Researcher: A lone cysteine sits among the hydrophobic side chains of this site, with charged residues to either side. The target is an enoyl-CoA hydratase/isomerase from Gammaproteobacteria, and the binder is a 68-residue minibinder.

Target: MTDTIQFNVRGSVAEITLNNPAKHNSLGKTELDALAICLKAVANDAGFRVLVIKGAGDKTFCGGASLVDLRSGAITGDDFQAVTDLISSLKIPTVAALNGSVFGGGAELALSCDFRIGCAGMILRVPPATMGLCYPISGICTFVRKLGPTLSKRLLLAAEKLEDGELLSLGFLDHLVLPAEFELTVDRYADQLAANAPLSVQGMKQIVDQIMNGELDHKWAQAIADQCWNSADLQEGLAAQKDKRTPVFNGA

Starting binder: RRRKRKEELLKIILSVAGVPIDESVARAAAAAAAGDISEEVIKQIAEDNAGGKKNKRFLRIALKLLNE

Modelled complex:
């Protein structure tokens, strides 16, 4: 038993660290089980407002599913998908802190988060076509929904290596910063998300996700909007604006 | 089989909480999965060895979810 998945708390920010840098932070059975446990714990604690997923080391964020464990049958693509589904279904915003390069299923993991902050020098590559493998269908859905079909074909068909500046300009990264600024930038971004009104943030995330998936329930979405309109947090936001002070939101 | 899966998940929970998995802790996890000792004993052992407020919060939720 190793500490290949670490869990830390900073106020209302939950932090999960992929900590297997010798194996490029790849995810085997132990890691997928630990991730599922952490994600379920986050989902069941109303005190969390943001999740950050980080990679340890300076070279790789995540290399994807362990090929050894896939070949042995210790894990399946369904096991990997269960973890990415847990990430994407969280009501709180999620930030992928891309400390380094992203390969294969690591790209899908990063895209399952709401935001991606990259560190200069990173690359992305998804090379199953170079081995004759079709990427799992659920992952292709994620690539197309998040990146569109054009960029998805560059990654999946051509196995292009995309570099940090191009990743920013193409919309894979929301932000790209120098290594010296990386940790502070991630912390500041997570802190701002945590400081925003939770009902509004979580409500709008769920509405955006339903629209993206073609599943929008208009009555349910209107109920979310009405809840925010009638909230104490809206009253705090209006008062803080009038008083020219920073609002303090309680999630109600 | 369900007991062996529960034992595996208990060890993972303890490891995430920062508890080193030595032979004594592994035996305690196996005993708890078998119902031979209570999970409250495991929780107390973990809190004594892991330390920190974040570990208690994680342990409480993760152990509750394991039994569901």
């Amino acid at each position: 038993m190793t500490d290949t998945i670490q869990f830390n708390v900073r106020g209302s920010v939950a932090e999960i660290t992929l900590n297997n840098p010798a194996k490029h932070n790849s995810l085997g059975k132990t890691e997928l089980d630990a991730l599922a446990i952490c994600l379920k714990a986050v989902a069941n604690d109303a005190g969390f407002r943001v999740l950050v997923i980080k990679g340890a080391g300076d070279k790789t964020f995540c290399g994807g599913a362990s090929l050894v464990d896939l070949r042995s049958g210790a894990i399946t693509g369904d096991d990997f998908q269960a973890v990415t589904d847990l990430i994407s279904s969280l009501k709180i915003p999620t930030v992928a802190a891309l400390n380094g390069s992203v390969f294969g299923g690591g790209a899908e993991l990063a895209l399952s988060c709401d935001f991606r902050i990259g560190c200069a020098g990173m690359i992305l590559r998804v090379p199953p076509a170079t081995m004759g493998l079709c990427y799992p269908i659920s992952g292709i859905c994620t690539f197309v929904r998040k990146l569109g079909p054009t960029l998805s074909k560059r990654l999946l068909l051509a196995a292009e290596k995309l570099e940090d500046g191009e990743l920013l300009s193409l919309g894979f990264l929301d932000h790209l910063v120098l290594p010296a600024e990386f940790e502070l930038t991630v912390d500041r971004y997570a802190d701002q998300l945590a400081a925003n009104a939770p009902l509004s943030v979580q409500g709008m995330k769920q509405i955006v996700d339903q629209i993206m998936n073609g599943e929008l329930d208009h009555k349910w979405a209107q109920a979310i909007a009405d809840q925010c309109w009638n909230s104490a947090d809206l009253q705090e936001g209006l008062a803080a604006q009038k008083d020219k002070r920073t609002p303090v939101f309680n999630g109600a | 089989r369900r007991r062996k899966r529960k034992e595996e998940l208990l060890k993972i929970i303890l490891s995430v909480a920062g508890v080193p998995i030595d032979e004594s802790v592994a035996r305690a996890a196996a005993a708890a999965a078998a119902g031979d000792i209570s999970e409250e004993v495991i929780k107390q052992i973990a809190e004594d060895n892991a330390g920190g407020k974040k570990n208690k919060r994680f342990l409480r939720i993760a152990l509750k979810l394991l039994n569901e």

Modeller: That is the target's Cys38, on a helix facing the binder's first and fourth helices. All structures and binding outcomes here are computed, not measured.

Researcher: The first trial changes the binder with Arg5→Gln, Leu9→Met and Phe58→Ile. How does it fare?

Modeller: Predicted affinity falls sharply, and no reliable pose emerges. In the starting design, Arg5 forms a salt bridge with the target's Asp33, Leu9 rests against that same residue, and Phe58 nestles among the target's Phe7, Ile37, Cys38 and Ala41. Glutamine lacks the charge and isoleucine the broad ring, so either loss could matter. The start remains the incumbent, the best design so far.

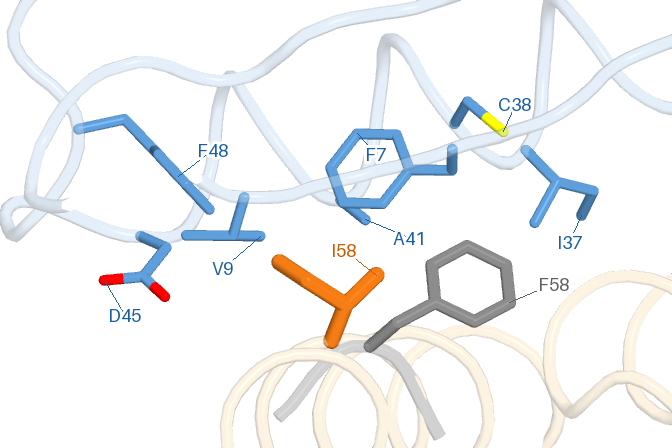
Phe58→Ile near the target's Phe7, Ile37, Cys38 and Ala41, with the old side chain gray, the new one orange and target residues blue. The close-ups each come from a single predicted structure, whose polar contacts are dashed; a bond that most other predictions lack is treated as absent in the text.

Researcher: What about Leu9→Val, Lys54→Thr and Arg57→His?

Modeller: The calculation strongly disfavors them and cannot place the binder with confidence. The incumbent's Lys54 hydrogen-bonds to the target's Asn8 and touches Val9, while its Arg57 pairs with the target's Asp45 and lies against Phe48. Histidine is shorter and mostly neutral, probably a poor substitute there, but all the replacements shorten reach.

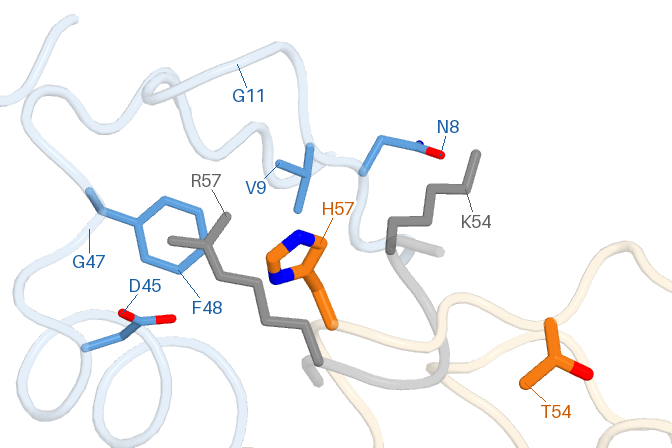
Arg57→His and Lys54→Thr near the target's Asn8, Val9, Asp45 and Phe48.

Researcher: And Glu8→Arg, Val16→Ile and Ile21→Val?

Modeller: Predicted affinity falls, and the pose is uncertain. The binder's Glu8 has a salt bridge to the target's Lys29, which arginine would be expected to repel. Its Val16 touches the target's Cys38, where isoleucine adds bulk, and its Ile21 has no stable contact.

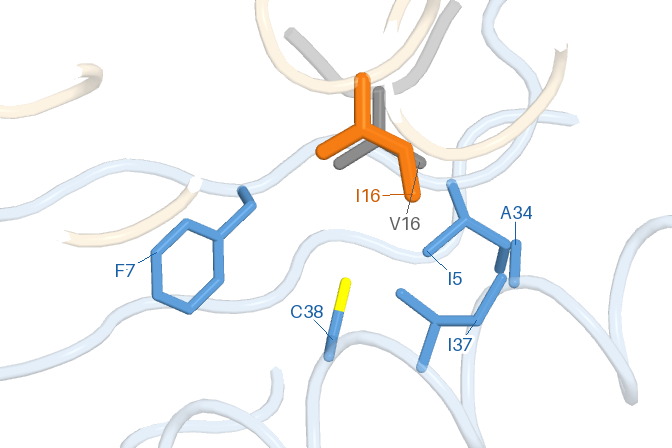
Val16→Ile near the target's Phe7, Ile37 and Cys38.

Researcher: Next come Asp22→Thr and Ile61→Thr.

Modeller: This pair is favored by the calculation and becomes the incumbent. In the binder's fourth helix, Ile61 touches the target's Ala41, and Thr61 keeps that contact while adding Asn44. A small, partly polar side chain may suit the border between an alanine and polar neighbors. Loop position 22 has no consistent contact either way, but it could still contribute.

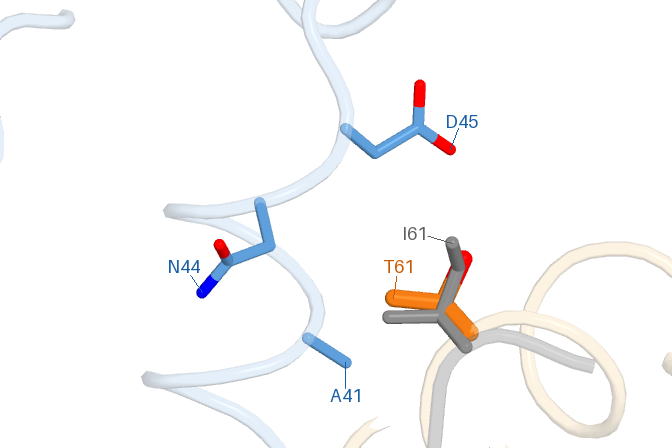
Ile61→Thr beside the target's Ala41, Asn44 and Asp45.

Researcher: On that design, what do Lys54→Arg and Phe58→Val do?

Modeller: They bring a steep fall in predicted affinity, with no dependable pose. Arginine could in principle keep Lys54's hydrogen bond to the target's Asn8. Valine can hardly fill the space that Phe58 occupies between the target's Phe7 and its helix, so I suspect that change more.

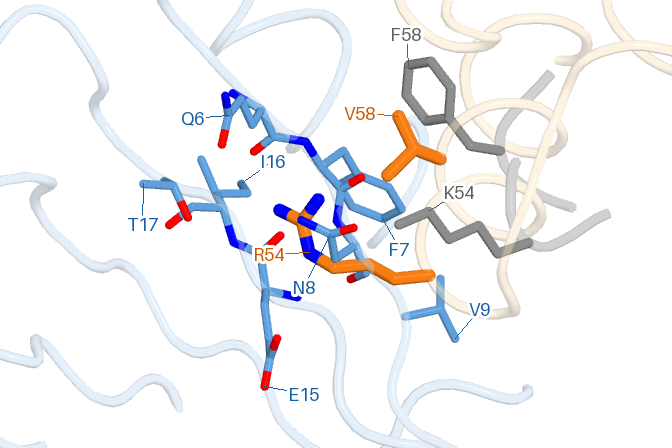
Phe58→Val and Lys54→Arg, laid onto the earlier pose, near the target's Phe7, Asn8 and Val9.

Researcher: How about Arg1→Ser, Ile13→Thr and Ile21→Leu?

Modeller: Predicted affinity rises, and all three carry forward. Binder position 1 stays free of the target, and Leu21 lies against the target's Met1, as Ile21 does in the preceding incumbent. Thr13 only grazes the target's Ile37, where Ile13 sits firmly against it. These contacts don't explain the gain.

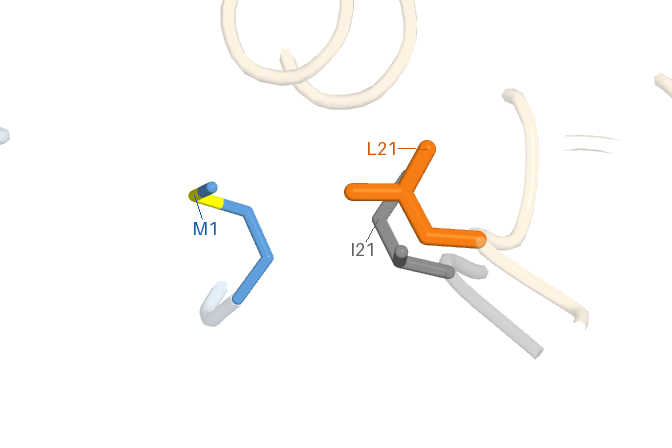
Ile21→Leu beside the target's Met1.

Researcher: Now Glu8→Gly, Arg57→Lys and Thr61→Ile.

Modeller: The set is heavily disfavored by the calculation. Gly8 gives up the salt bridge to the target's Lys29, and glycine also tends to loosen helices. Lys57 still pairs with the target's Asp45 but loses Phe48, suggesting that arginine's flat guanidinium offers more than charge. Ile61 trades the target's Asn44 for Asp45, and the binder's Leu9 slips off the target's Ile37.

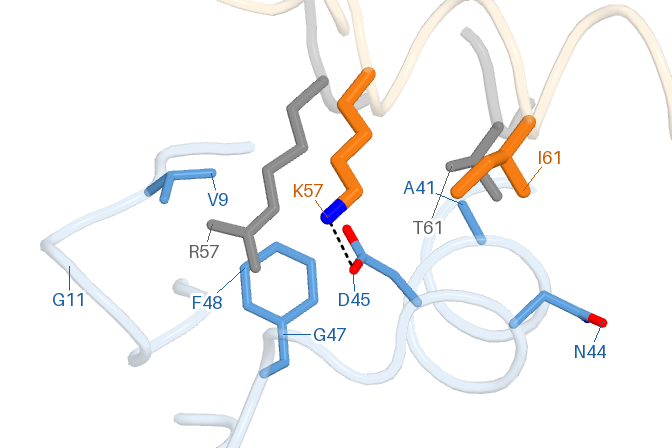
Arg57→Lys and Thr61→Ile near the target's Ala41, Asn44, Asp45 and Phe48.

Researcher: What happens with Arg5→Glu, Lys11→Leu and Lys56→Pro?

Modeller: Predicted affinity falls a long way. Arg5 sits near the target's like-charged Lys29 but bridges to Asp33, whereas Glu5 engages neither. The binder's Glu8 also loses the target's Lys29, and its Ile12 loses Thr30. Leu11 settles against the target's Met1, which Lys11 only brushes. Position 56 makes no lasting contact, though proline could distort the fourth helix.

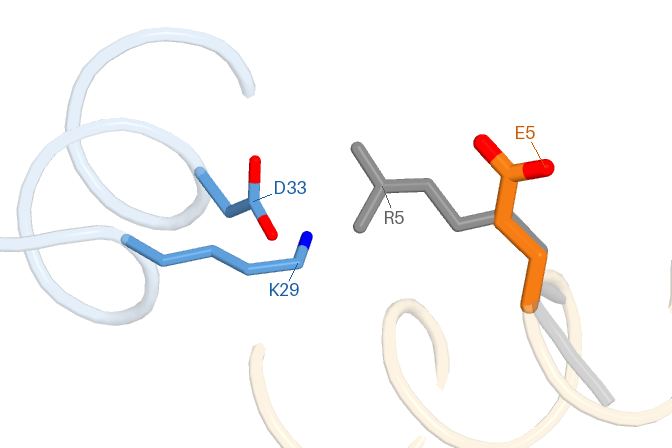
Arg5→Glu beside the target's Lys29 and Asp33.

Researcher: And Leu9→His, Ser15→Arg and Arg57→Tyr?

Modeller: The calculation disfavors this trial by a wide margin and finds no convincing pose. Histidine puts a polar ring where Leu9 meets the target's Asp33 and Ile37. Arginine replaces the small Ser15, which hydrogen-bonds to the backbone of the target's Thr2. Tyrosine might lie against the target's Phe48, but cannot form a salt bridge with Asp45.

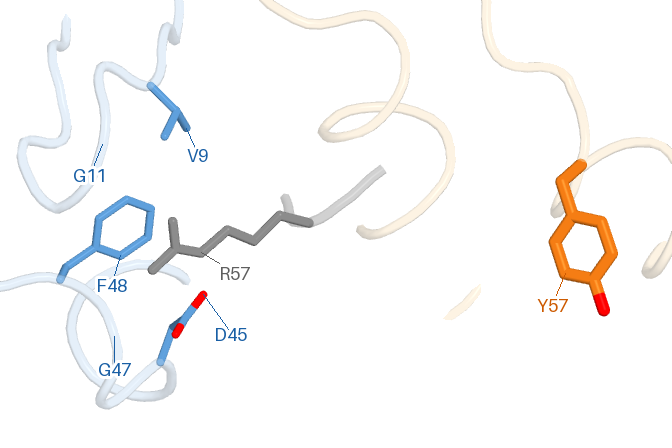
Arg57→Tyr, laid onto the earlier pose, near the target's Asp45 and Phe48.

Researcher: What of Glu8→Gln and Asn55→Ser?

Modeller: There is a large fall in predicted affinity. Gln8 merely skims the target's Thr30, with no bridge to Lys29. Ser55 loses Asn55's faint contacts with the target's Phe7, Asn8 and Val9. Glutamine is nearly glutamate's shape, so the missing charge is a likely cause, although the loop change may share the blame.

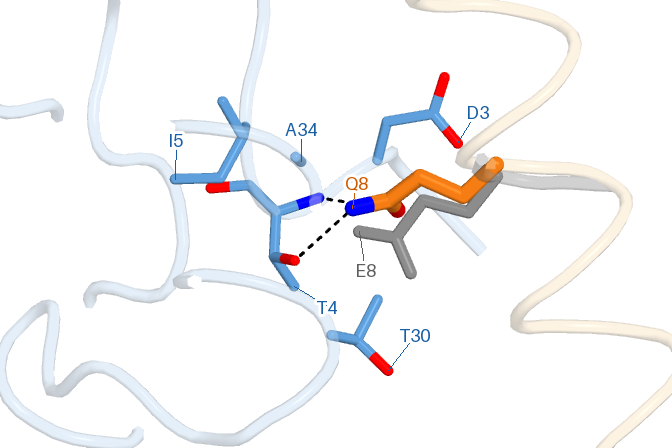
Glu8→Gln, with the old binder laid onto the new pose, near the target's Thr30 and Ala34.

Researcher: Then Ser24→Glu, Val41→Thr and Lys54→Thr?

Modeller: The calculation favors them, giving a new incumbent. None of these binder positions holds a regular target contact before or after, since Lys54 has already lost its bond to the target's Asn8. The interface offers no explanation. Thr54 is evidently tolerable here, which points toward Val9 or His57 in the binder as the trouble in the second trial.

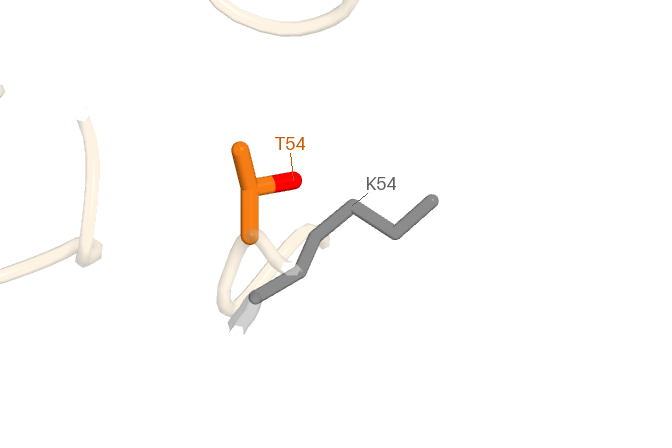
Lys54→Thr, with no target residue close enough to be drawn.

Researcher: How do Lys11→Leu, Leu14→Ile and Ala26→Arg compare?

Modeller: Predicted affinity is essentially unchanged, so the incumbent stays. Leu11 loses Lys11's light touch on the target's Met1, and binder positions 14 and 26 remain out of contact. The target's Ile37 gains the binder's Thr13 and loses its Leu9, perhaps an even exchange.

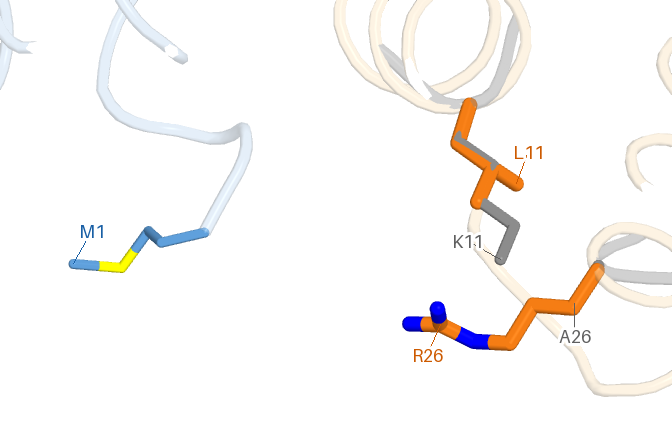
Lys11→Leu and Ala26→Arg, with the target's Met1.

Researcher: What about Ile12→Leu, Arg57→Phe and Thr61→Arg?

Modeller: These are strongly disfavored by the calculation, leaving no trustworthy pose. The incumbent's Ile12 fits against the target's Met1, Thr30, Asp33, Ala34 and Ile37, and leucine branches differently. Phe57 cannot pair with the target's Asp45, and Arg61 may crowd the spot where threonine meets the target's Ala41.

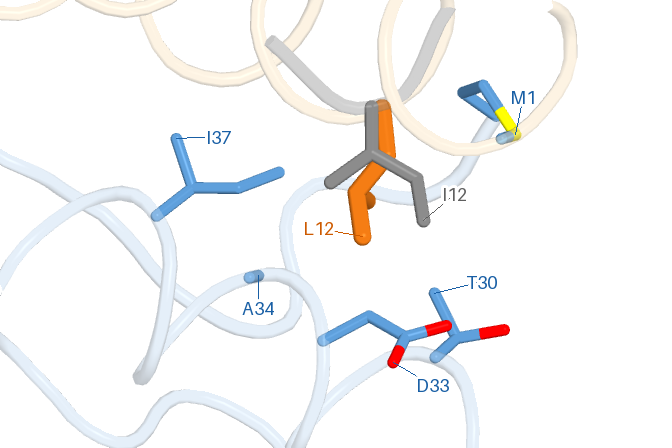
Ile12→Leu, laid onto the earlier pose, among the target's Met1, Thr30, Asp33, Ala34 and Ile37.

Researcher: And Arg5→Glu, Arg57→Leu and Phe58→Trp?

Modeller: Predicted affinity falls steeply, and the binder's placement is unresolved. The arginines that bridge to the target's Asp33 and Asp45 both disappear. Tryptophan may be too large for Phe58's place beside the target's Cys38, but the lost charges prevent judging it separately.

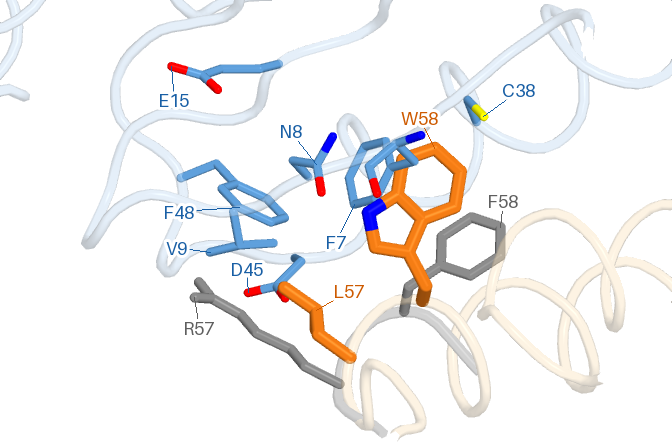
Phe58→Trp and Arg57→Leu, laid onto the earlier pose, near the target's Phe7, Cys38, Asp45 and Phe48.

Researcher: What do Lys11→Leu and Ala46→Ile give?

Modeller: The pair is disfavored by the calculation. Leu11 makes fuller contact with the target's Met1 than lysine does, and position 46, in the binder's third helix, stays clear of the target. The contacts don't account for the loss. Since Leu11 also appears in a neutral trial, the bulkier Ile46 may be disturbing the binder's own fold.

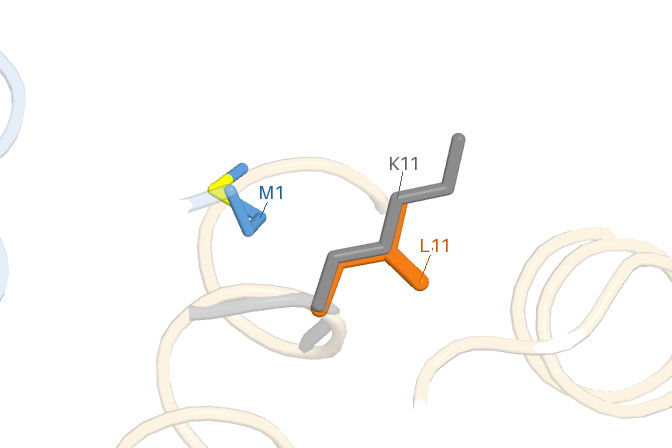
Lys11→Leu beside the target's Met1.

Researcher: How about Ile12→Leu, Arg57→Met and Thr61→Ser?

Modeller: Predicted affinity falls markedly. Leu12 keeps the target's Asp33, Ala34 and Ile37 but loses Met1 and Thr30. Met57 touches the target's Asp45 and Phe48 without a salt bridge, while Ser61 keeps Ala41 and adds a hydrogen bond to Asp45. The binder's Glu8 lets go of the target's Lys29, and Thr13 replaces Leu9 against the target's Ile37. The new hydrogen bond apparently cannot repay those losses.

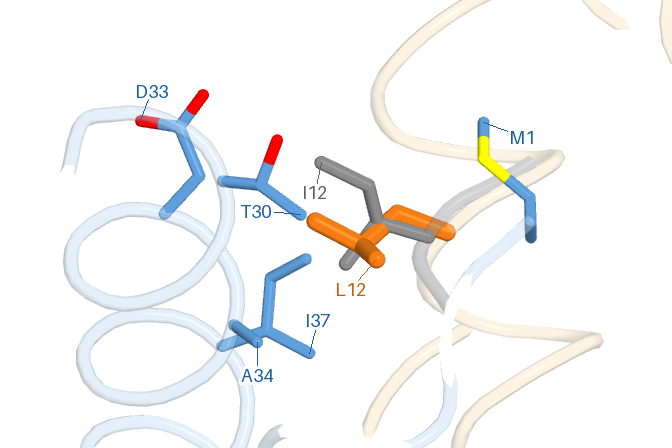
Ile12→Leu among the target's Met1, Thr30, Asp33, Ala34 and Ile37.

Researcher: Which design comes out best overall?

Modeller: The incumbent from the eleventh trial, with a confidently modelled interface and predicted affinity far above the start. It carries Arg1→Ser, Ile13→Thr, Ile21→Leu, Asp22→Thr, Ser24→Glu, Val41→Thr, Lys54→Thr and Ile61→Thr.

Final binder: SRRKRKEELLKITLSVAGVPLTEEVARAAAAAAAGDISEETIKQIAEDNAGGKTNKRFLRTALKLLNE

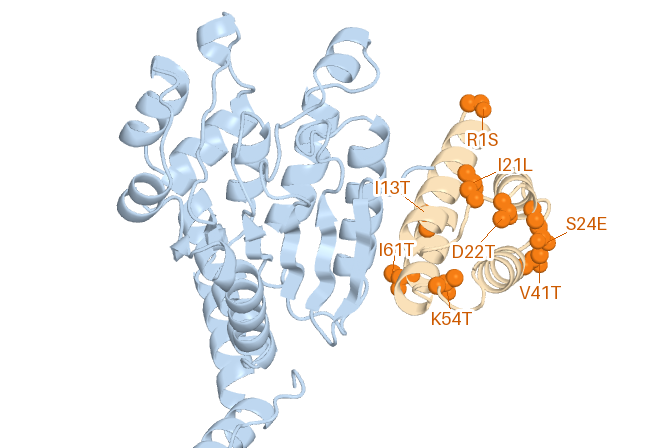
The whole final complex, with the target pale blue, the binder pale orange and side chains that differ from the start as orange spheres.

Researcher: So what does this target want from a binder?

Modeller: The predictions favor a hydrophobic center flanked by matched charges. The binder's Phe58 supplies a ring against the target's Phe7, Ile37, Cys38 and Ala41, while Ile12 and Leu9 cover the target helix around Asp33 and Ile37. At one end, the binder's positive Arg5 and negative Glu8 pair with the target's Asp33 and Lys29. At the other, its Arg57 offers both charge for the target's Asp45 and a flat surface for Phe48.

Around these, the best model has a small Thr61 against the target's Ala41, a hydroxyl from Ser15 for the Thr2 backbone, Leu21 on Met1, and Leu65 on Lys40 and Asn44.

The predictions argue against removing or reversing those charges, swapping Arg57 even for lysine, resizing Phe58, or reshaping Leu9 and Ile12. Every change comes with others, so these preferences are inferred from patterns across trials. The favored designs leave those anchors intact and vary the edges and the positions away from the target.